Interviewer: The target is the ribonuclease P protein component from Fastidiosibacteraceae: MLRNTLAKENILRGNEISAAFDHIFHKIYTPHFSFLIAEKSDEIPAVGVIIAKKKVKSAVKRNLCRRLIKESFRRHKHLFVGKAVVAIATKSAKSAQKGELWQSLEQFISASEVL

The starting antibody Fv is: VH: QVQLQESGPGLVKPSETLSLTCTVSGGSISSSNYYWGWIRQPPGKGLEWIGSINYSGDTDYNPSLKSRVTISVDTSKNQFSLKMNSMTAADTAVYYCARIAKVRNRNGVVGNIYAIDYWGQGTLVTVSS VL: QSALTQPPSVSGAPGQRVAISCTGSSAKSAFRADVHWYQQLPRTAPKLLIYGNNQRPSGVPDRFSGSQSGTSASLVITGLQPEDEADYFCQSYDLIDDVTVFGTGTKVTVL

The predicted pose of the binder on its target:
Amino acid sequence: MLRNTLAKENILRGNEISAAFDHIFHKIYTPHFSFLIAEKSDEIPAVGVIIAKKKVKSAVKRNLCRRLIKESFRRHKHLFVGKAVVAIATKSAKSAQKGELWQSLEQFISASEVL
Amino acid sequence: QVQLQESGPGLVKPSETLSLTCTVSGGSISSSNYYWGWIRQPPGKGLEWIGSINYSGDTDYNPSLKSRVTISVDTSKNQFSLKMNSMTAADTAVYYCARIAKVRNRNGVVGNIYAIDYWGQGTLVTVSS
Amino acid sequence: QSALTQPPSVSGAPGQRVAISCTGSSAKSAFRADVHWYQQLPRTAPKLLIYGNNQRPSGVPDRFSGSQSGTSASLVITGLQPEDEADYFCQSYDLIDDVTVFGTGTKVTVL
């Protein structure tokens, strides 16, 4: 059984997100999120989330998106050893229901299993 | 089969407003799968995206043109329109309307690909006194 | 300015291979979407040629292919034919700012 915890080291901060952009090797597009996947120099899987206020104005919705992205990543950290994932919300996320947002994440995980 | 047709004046005086309409036939502008865009091409030059709109009125604009551009949609007429204020000689171009696809990409993964799959024929707009 | 840089022109004899590069400007090129390509025959509107870096719409011959690596994309035409003489444009999308970006355009000449 893999550990399904999400420590501070598994969360990218602003400057860490910027640094990851130099090492992007794969991109996955889903209806409500785009995912950029970068190589890391260490083995620690990490996730960053970008949700522009101009795209998703509701703070409640932005927080829901962040929680769902982090939860999906937490459950599947084994796929991202040595990788950084940057999730970017699309404008359609503003009106997507929780189930639709989760379906977008399931497509991301399914596409990631073949990396 | 989807067709796009631009209509409007071919001649505009400097400082005045360009107004163009794109009529969509063979398909519905009300589909949530598409954005509808305006692109221009000065004679002998490259393509410049002006902006896009979906059926519900959500817009994106080229930042360099945003202050003088308004794009609107009329779903009852199956049309979308461009207004561009303060026209100058530099705005002389062929203006295209276009359909921007939000459909599934390769390998079955659903996503927004932002490709232009249909273009209108284009209409030349000349800005001249 | 976030235009994609393409060579102004390339040329080849019939049957030869030509390649067109499409290169993003520096800072934010990593968060652009996949690259699409358009063919514009003389005095016509552009037509979608390649989407998603390397996918051909129905009706596009397999002598047209695309690829992407790093900040650059490439369109390759093998078995060059006289009817391939046209302008070619790449296009991408800025995933952060929601901006559509075209390449500077490449004229392909068949010798």

Designer: All structures and binding outcomes here are predictions, with no measurements behind them.

Interviewer: Numbering each chain sequentially, with H: for heavy, L: for light and no prefix for the target, what does H:Val110Ser do?

Designer: Predicted affinity is essentially unchanged, so the starting design remains our reference, the best so far. This CDR-H3 valine only grazes Tyr29, Thr30, Pro31 and Gln107. Serine grazes the same patch apart from Gln107, so little packing seems to be at stake.

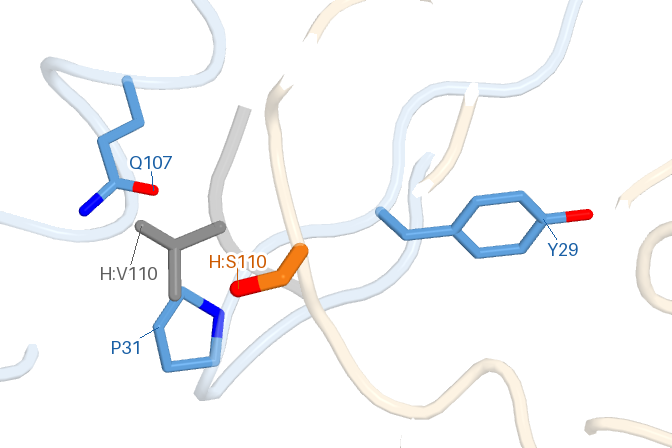
H:Val110Ser near Tyr29, Pro31 and Gln107, with the old side chain gray, the new one orange and target residues blue. Dashes in these pictures mark polar contacts in a single prediction; only those that persist from model to model count as bonds in the text.

Interviewer: What about L:Leu95Val, in CDR-L3?

Designer: The predicted effect is negative. Leucine packs against Tyr29 and Ser34 on the target's strands. Valine keeps the backbone hydrogen bond to Lys55 but loses that packing, probably because it is shorter. L:Asp34 also loses a hydrogen bond to Tyr29, although H:Asp60 gains packing against Lys91.

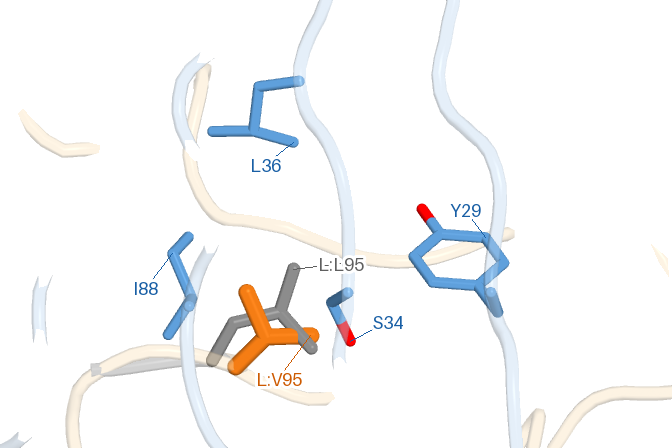
L:Leu95Val with Tyr29, Ser34, Leu36 and Ile88.

Interviewer: And L:Asp98Ser, in the same loop?

Designer: Predicted affinity decreases. Aspartate forms a salt bridge with Lys55 and rests against Lys91, whereas serine merely brushes Lys54 and Lys55. A negative charge appears to suit these lysine-rich surroundings.

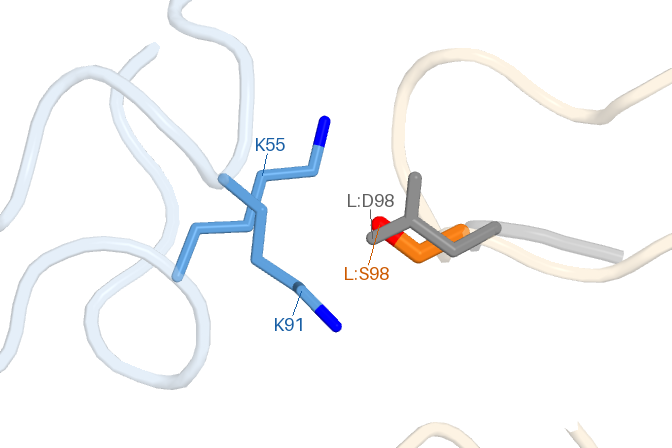
L:Asp98Ser with Lys55 and Lys91.

Interviewer: How does L:Asp98Pro fare?

Designer: Its predicted effect is also negative. Proline packs against Lys55, and H:Val109 picks up Thr30, but the salt bridge is gone. Both replacements remove the charge, which is the likeliest shared cause.

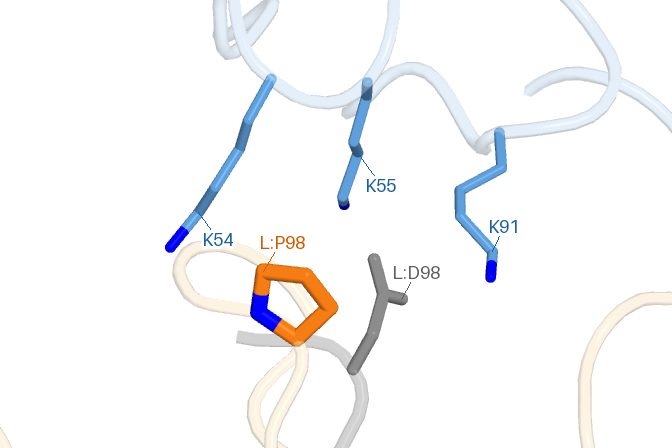
L:Asp98Pro with Lys54, Lys55 and Lys91.

Interviewer: What happens with H:Asn107Tyr and H:Asn112Glu together, in CDR-H3?

Designer: Predicted affinity increases, and this design becomes the reference. H:Asn107 has no lasting contact, while the larger tyrosine hydrogen-bonds to His26 and packs against it and the helix residues Ala111 and Val114. H:Glu112 trades asparagine's hydrogen bond to the Pro31 backbone for packing against Thr90. H:Arg106 also gains a hydrogen bond to His26. Since the swaps arrive together, neither can take the credit alone.

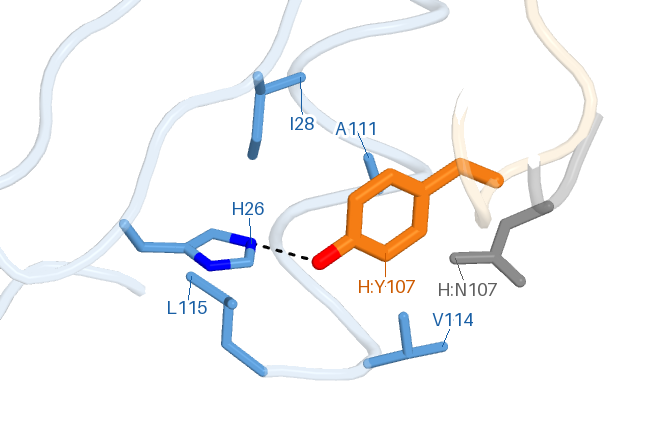
H:Asn107Tyr with His26, Ile28, Ala111, Val114 and Leu115.

Interviewer: What does L:Ala30Lys do in CDR-L1?

Designer: The predicted effect is positive, so we carry it into the reference. Alanine packs only against Phe21. Lysine keeps that contact, reaches Asp22 for packing and a salt bridge, and hydrogen-bonds to the Ser18 backbone. Its long chain and charged tip plausibly suit a greasy spot beside an acid. Meanwhile, L:Phe31 gains packing against Leu36, and L:Leu95 loses its packing against Tyr29.

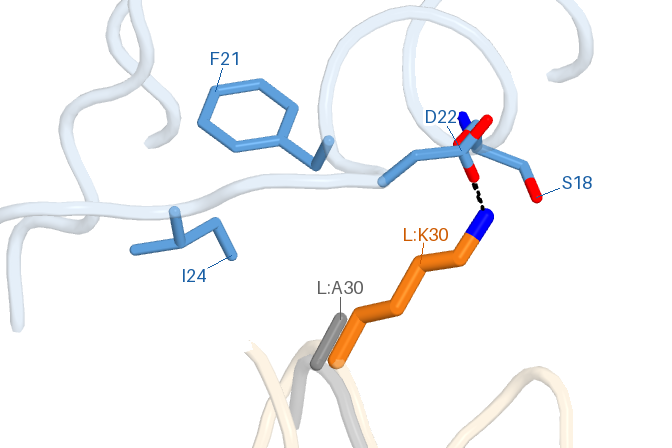
L:Ala30Lys with Ser18, Phe21, Asp22 and Ile24.

Interviewer: And H:Val109Ile, in CDR-H3?

Designer: The predicted effect is neutral, and the reference stays. Isoleucine adds Thr30 to valine's packing against Gln107, and L:Leu95 regains Tyr29, but the extra contact brings no evident benefit.

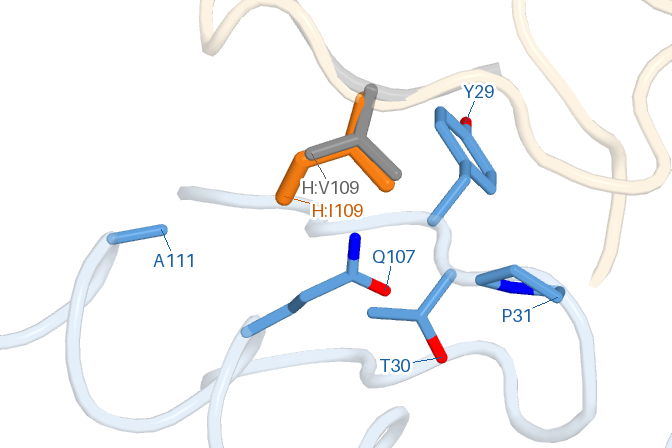
H:Val109Ile with Tyr29, Thr30, Pro31, Gln107 and Ala111.

Interviewer: What comes of L:Leu95Thr?

Designer: Predicted affinity decreases sharply, and the model cannot place the complex with confidence. In the reference, leucine packs against Ser34 and Ile88 and bonds to Lys55 through its backbone. Threonine's contacts cannot be trusted, but like valine it is short and branches near the backbone, suggesting that this site needs leucine's reach. Its polarity may add to the cost.

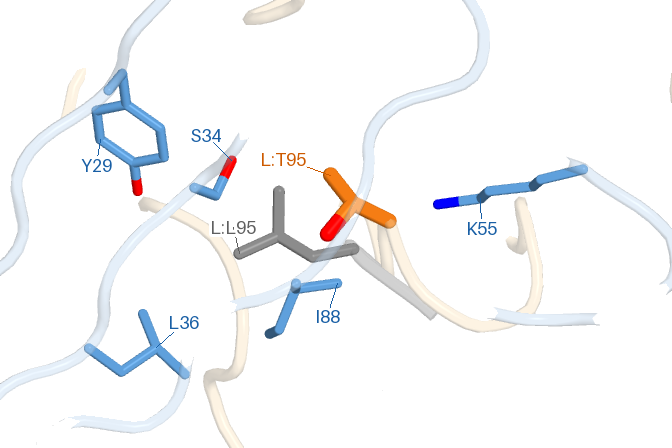
L:Leu95Thr with Tyr29, Ser34, Leu36, Lys55 and Ile88.

Interviewer: How about H:Gly111Lys, in CDR-H3?

Designer: The predicted effect is negative. Glycine lightly touches Tyr29, Thr30 and Pro31, and lysine finds no steady partner. Those contacts explain little, though the loop may depend on glycine's flexibility.

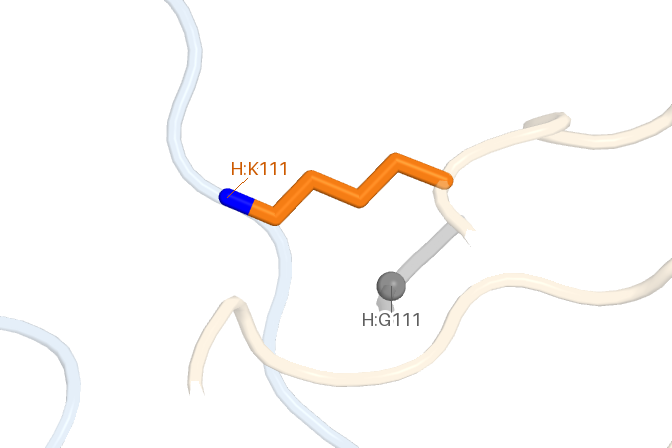
H:Gly111Lys, with the old binder laid onto the new pose and no target residue near enough to draw.

Interviewer: And H:Gly111Asn combined with L:Ala33Leu, in CDR-L1?

Designer: There is a large decrease in predicted affinity. Asparagine packs against Tyr29, while L:Leu33 contacts Lys27 in place of alanine's Tyr29. L:Lys30 loses its bond to Ser18, and L:Phe31 loses Leu36. Added bulk may unsettle CDR-L1, but either swap could be responsible.

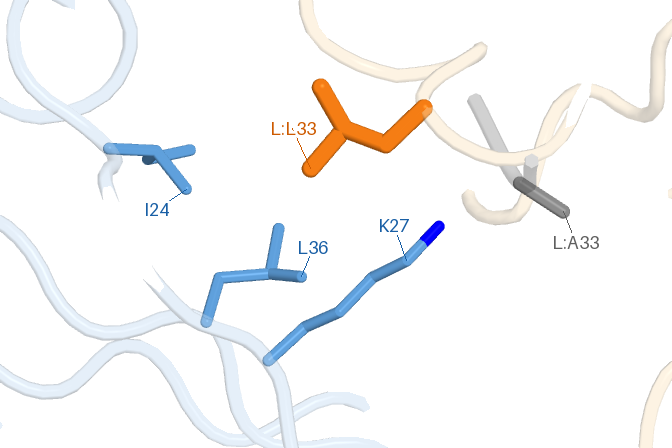
L:Ala33Leu with Ile24, Lys27 and Leu36, the old binder laid onto the new pose.

Interviewer: What about H:Tyr35Leu in CDR-H1 with L:Tyr93Arg in CDR-L3?

Designer: The predicted effect is strongly negative. H:Tyr35 hydrogen-bonds to Lys91, while leucine has no hydroxyl and makes no stable contact. L:Tyr93 has no steady target partner, but arginine brings a positive charge close to that same lysine. The lost bond and the repulsion could both contribute.

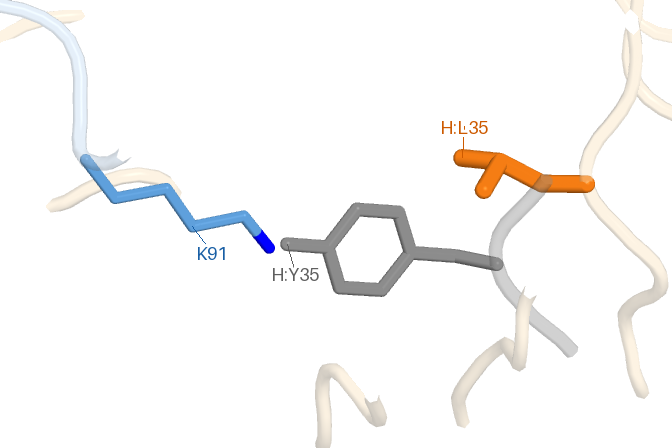
H:Tyr35Leu with Lys91.

Interviewer: What if H:Tyr107Asn restores the original residue?

Designer: Predicted affinity holds about level, and the reference keeps tyrosine. Its packing, here against Ile28 and Ala111, disappears with asparagine, while L:Ile96 gains a backbone hydrogen bond to Lys55. The tyrosine therefore looks dispensable in this setting. That hints at a role for H:Glu112 in the earlier pair, without proving one.

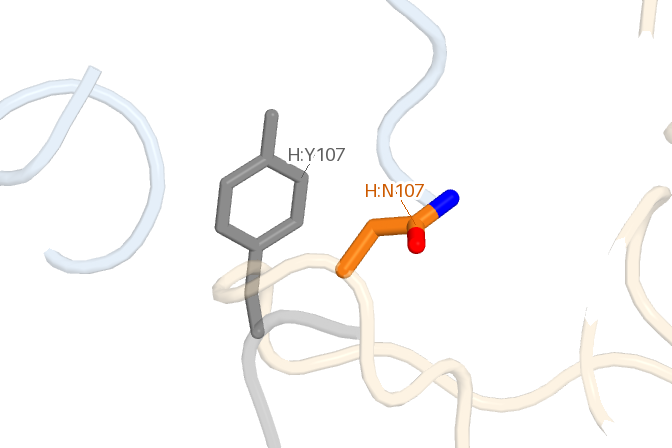
H:Tyr107Asn, with the old binder laid onto the new pose and no target residue within drawing range.

Interviewer: How does L:Arg32Phe fare in CDR-L1?

Designer: Predicted affinity increases, making this the new reference. Both residues hydrogen-bond to Lys27 through the backbone, so direct contacts do not explain the gain. Elsewhere, L:Leu95 recovers its packing against Tyr29 and L:Ile96 gains a backbone bond to Lys55. Removing a positive charge facing a basic target may help, or the loop may simply settle better.

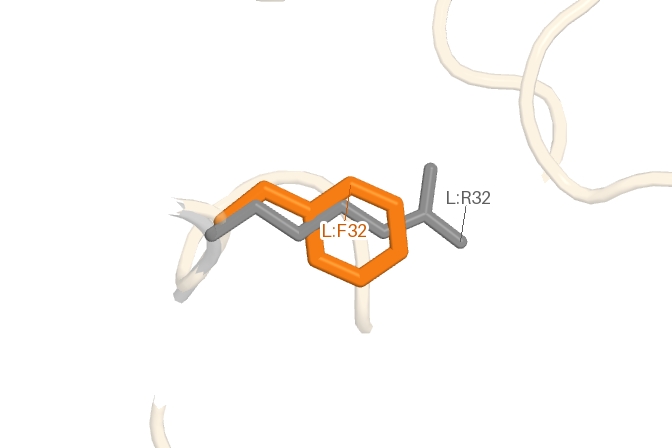
L:Arg32Phe, with no target residue close enough to draw.

Interviewer: And H:Arg106Glu, in CDR-H3?

Designer: Predicted affinity hardly moves, so arginine stays. It only skims His26 in the reference, whereas glutamate hydrogen-bonds to it. Neither the new bond nor the reversed charge seems to matter much here.

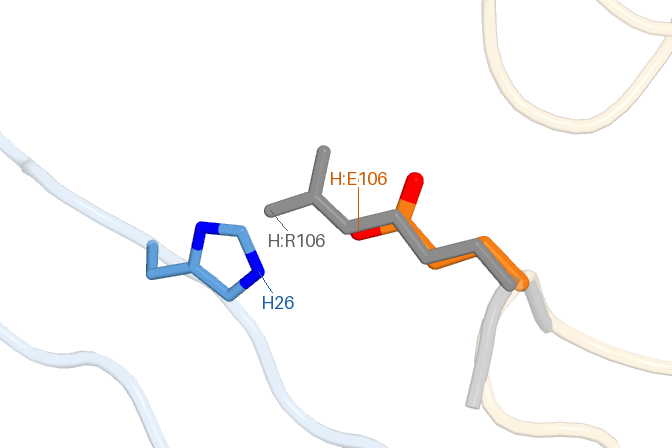
H:Arg106Glu with His26.

Interviewer: What do H:Glu112Pro and L:Ile96Lys do together?

Designer: Their predicted effect is negative. Proline preserves the packing against Thr90. Lysine keeps the CDR-L3 backbone bond to Lys55 but loses isoleucine's packing against Ile50 and Ile88. L:Phe31 also loses Ile17 and Leu36, and L:Lys30 its bond to Ser18. A charge at that hydrophobic patch is a plausible cause, though proline's share cannot be separated.

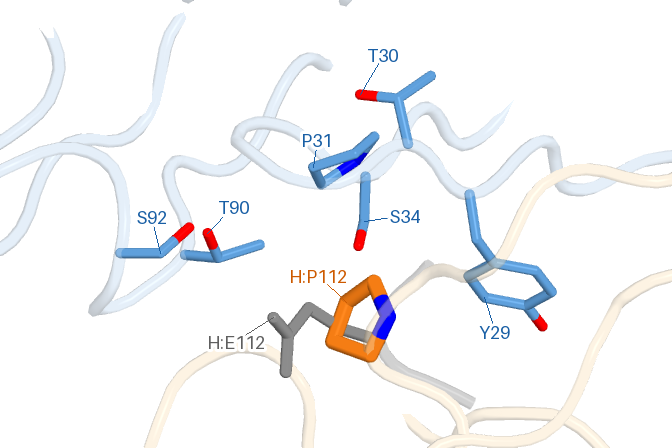
H:Glu112Pro with Tyr29, Thr30, Pro31, Ser34, Thr90 and Ser92.

Interviewer: What does H:Val109Ile do now that L:Phe32 is present?

Designer: Again the predicted effect is neutral, and valine stays. Isoleucine adds Thr30 to the Gln107 contact and H:Tyr107 gains packing against His26, yet the position seems indifferent to this extra bulk.

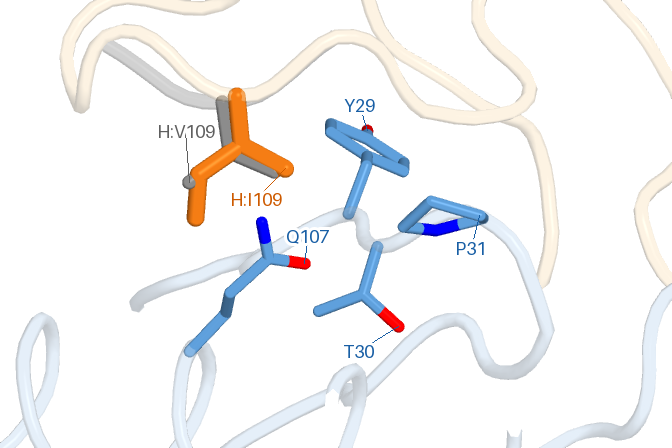
H:Val109Ile with Tyr29, Thr30, Pro31 and Gln107.

Interviewer: Which design is best overall?

Designer: The one carrying H:Asn107Tyr, H:Asn112Glu, L:Ala30Lys and L:Arg32Phe. Its predicted affinity is far above the starting design's, and its interface is modelled with confidence.

Its sequence is: VH: QVQLQESGPGLVKPSETLSLTCTVSGGSISSSNYYWGWIRQPPGKGLEWIGSINYSGDTDYNPSLKSRVTISVDTSKNQFSLKMNSMTAADTAVYYCARIAKVRNRYGVVGEIYAIDYWGQGTLVTVSS VL: QSALTQPPSVSGAPGQRVAISCTGSSAKSKFFADVHWYQQLPRTAPKLLIYGNNQRPSGVPDRFSGSQSGTSASLVITGLQPEDEADYFCQSYDLIDDVTVFGTGTKVTVL

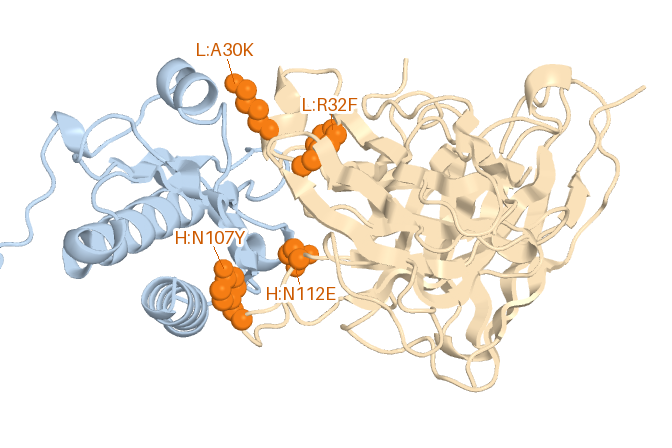
The whole final complex, with the target pale blue, the binder pale orange and side chains that differ from the start as orange spheres.

Interviewer: So what does this target want from a binder?

Designer: The predictions favor hydrophobic side chains against its strands: L:Leu95 on Tyr29, Ser34 and Ile88, L:Ile96 on Ile50 and Ile88, and L:Phe31 on Leu36, Ile50 and the neighboring helix residue Ile17. L:Phe32 and L:Asp34 hydrogen-bond to Lys27 and Tyr29 respectively, and phenylalanine is preferred to arginine at the first of these positions.

Around that core, they favor complementary charges. L:Asp98 pairs with Lys55, and L:Lys30 with Asp22. In the final model L:Asp97 also meets Lys54, and H:Asp58 and H:Asp60 meet Lys91, though no swap tests those acids. CDR-H3 tolerates the single swaps tried at positions 106, 107, 109 and 110.

The predictions argue against shortening L:Leu95, neutralizing L:Asp98 or replacing H:Gly111. With less certainty, because the swaps come in pairs, they also discourage enlarging L:Ala33, removing H:Tyr35, and placing a positive charge beside Lys91 or against Ile50 and Ile88.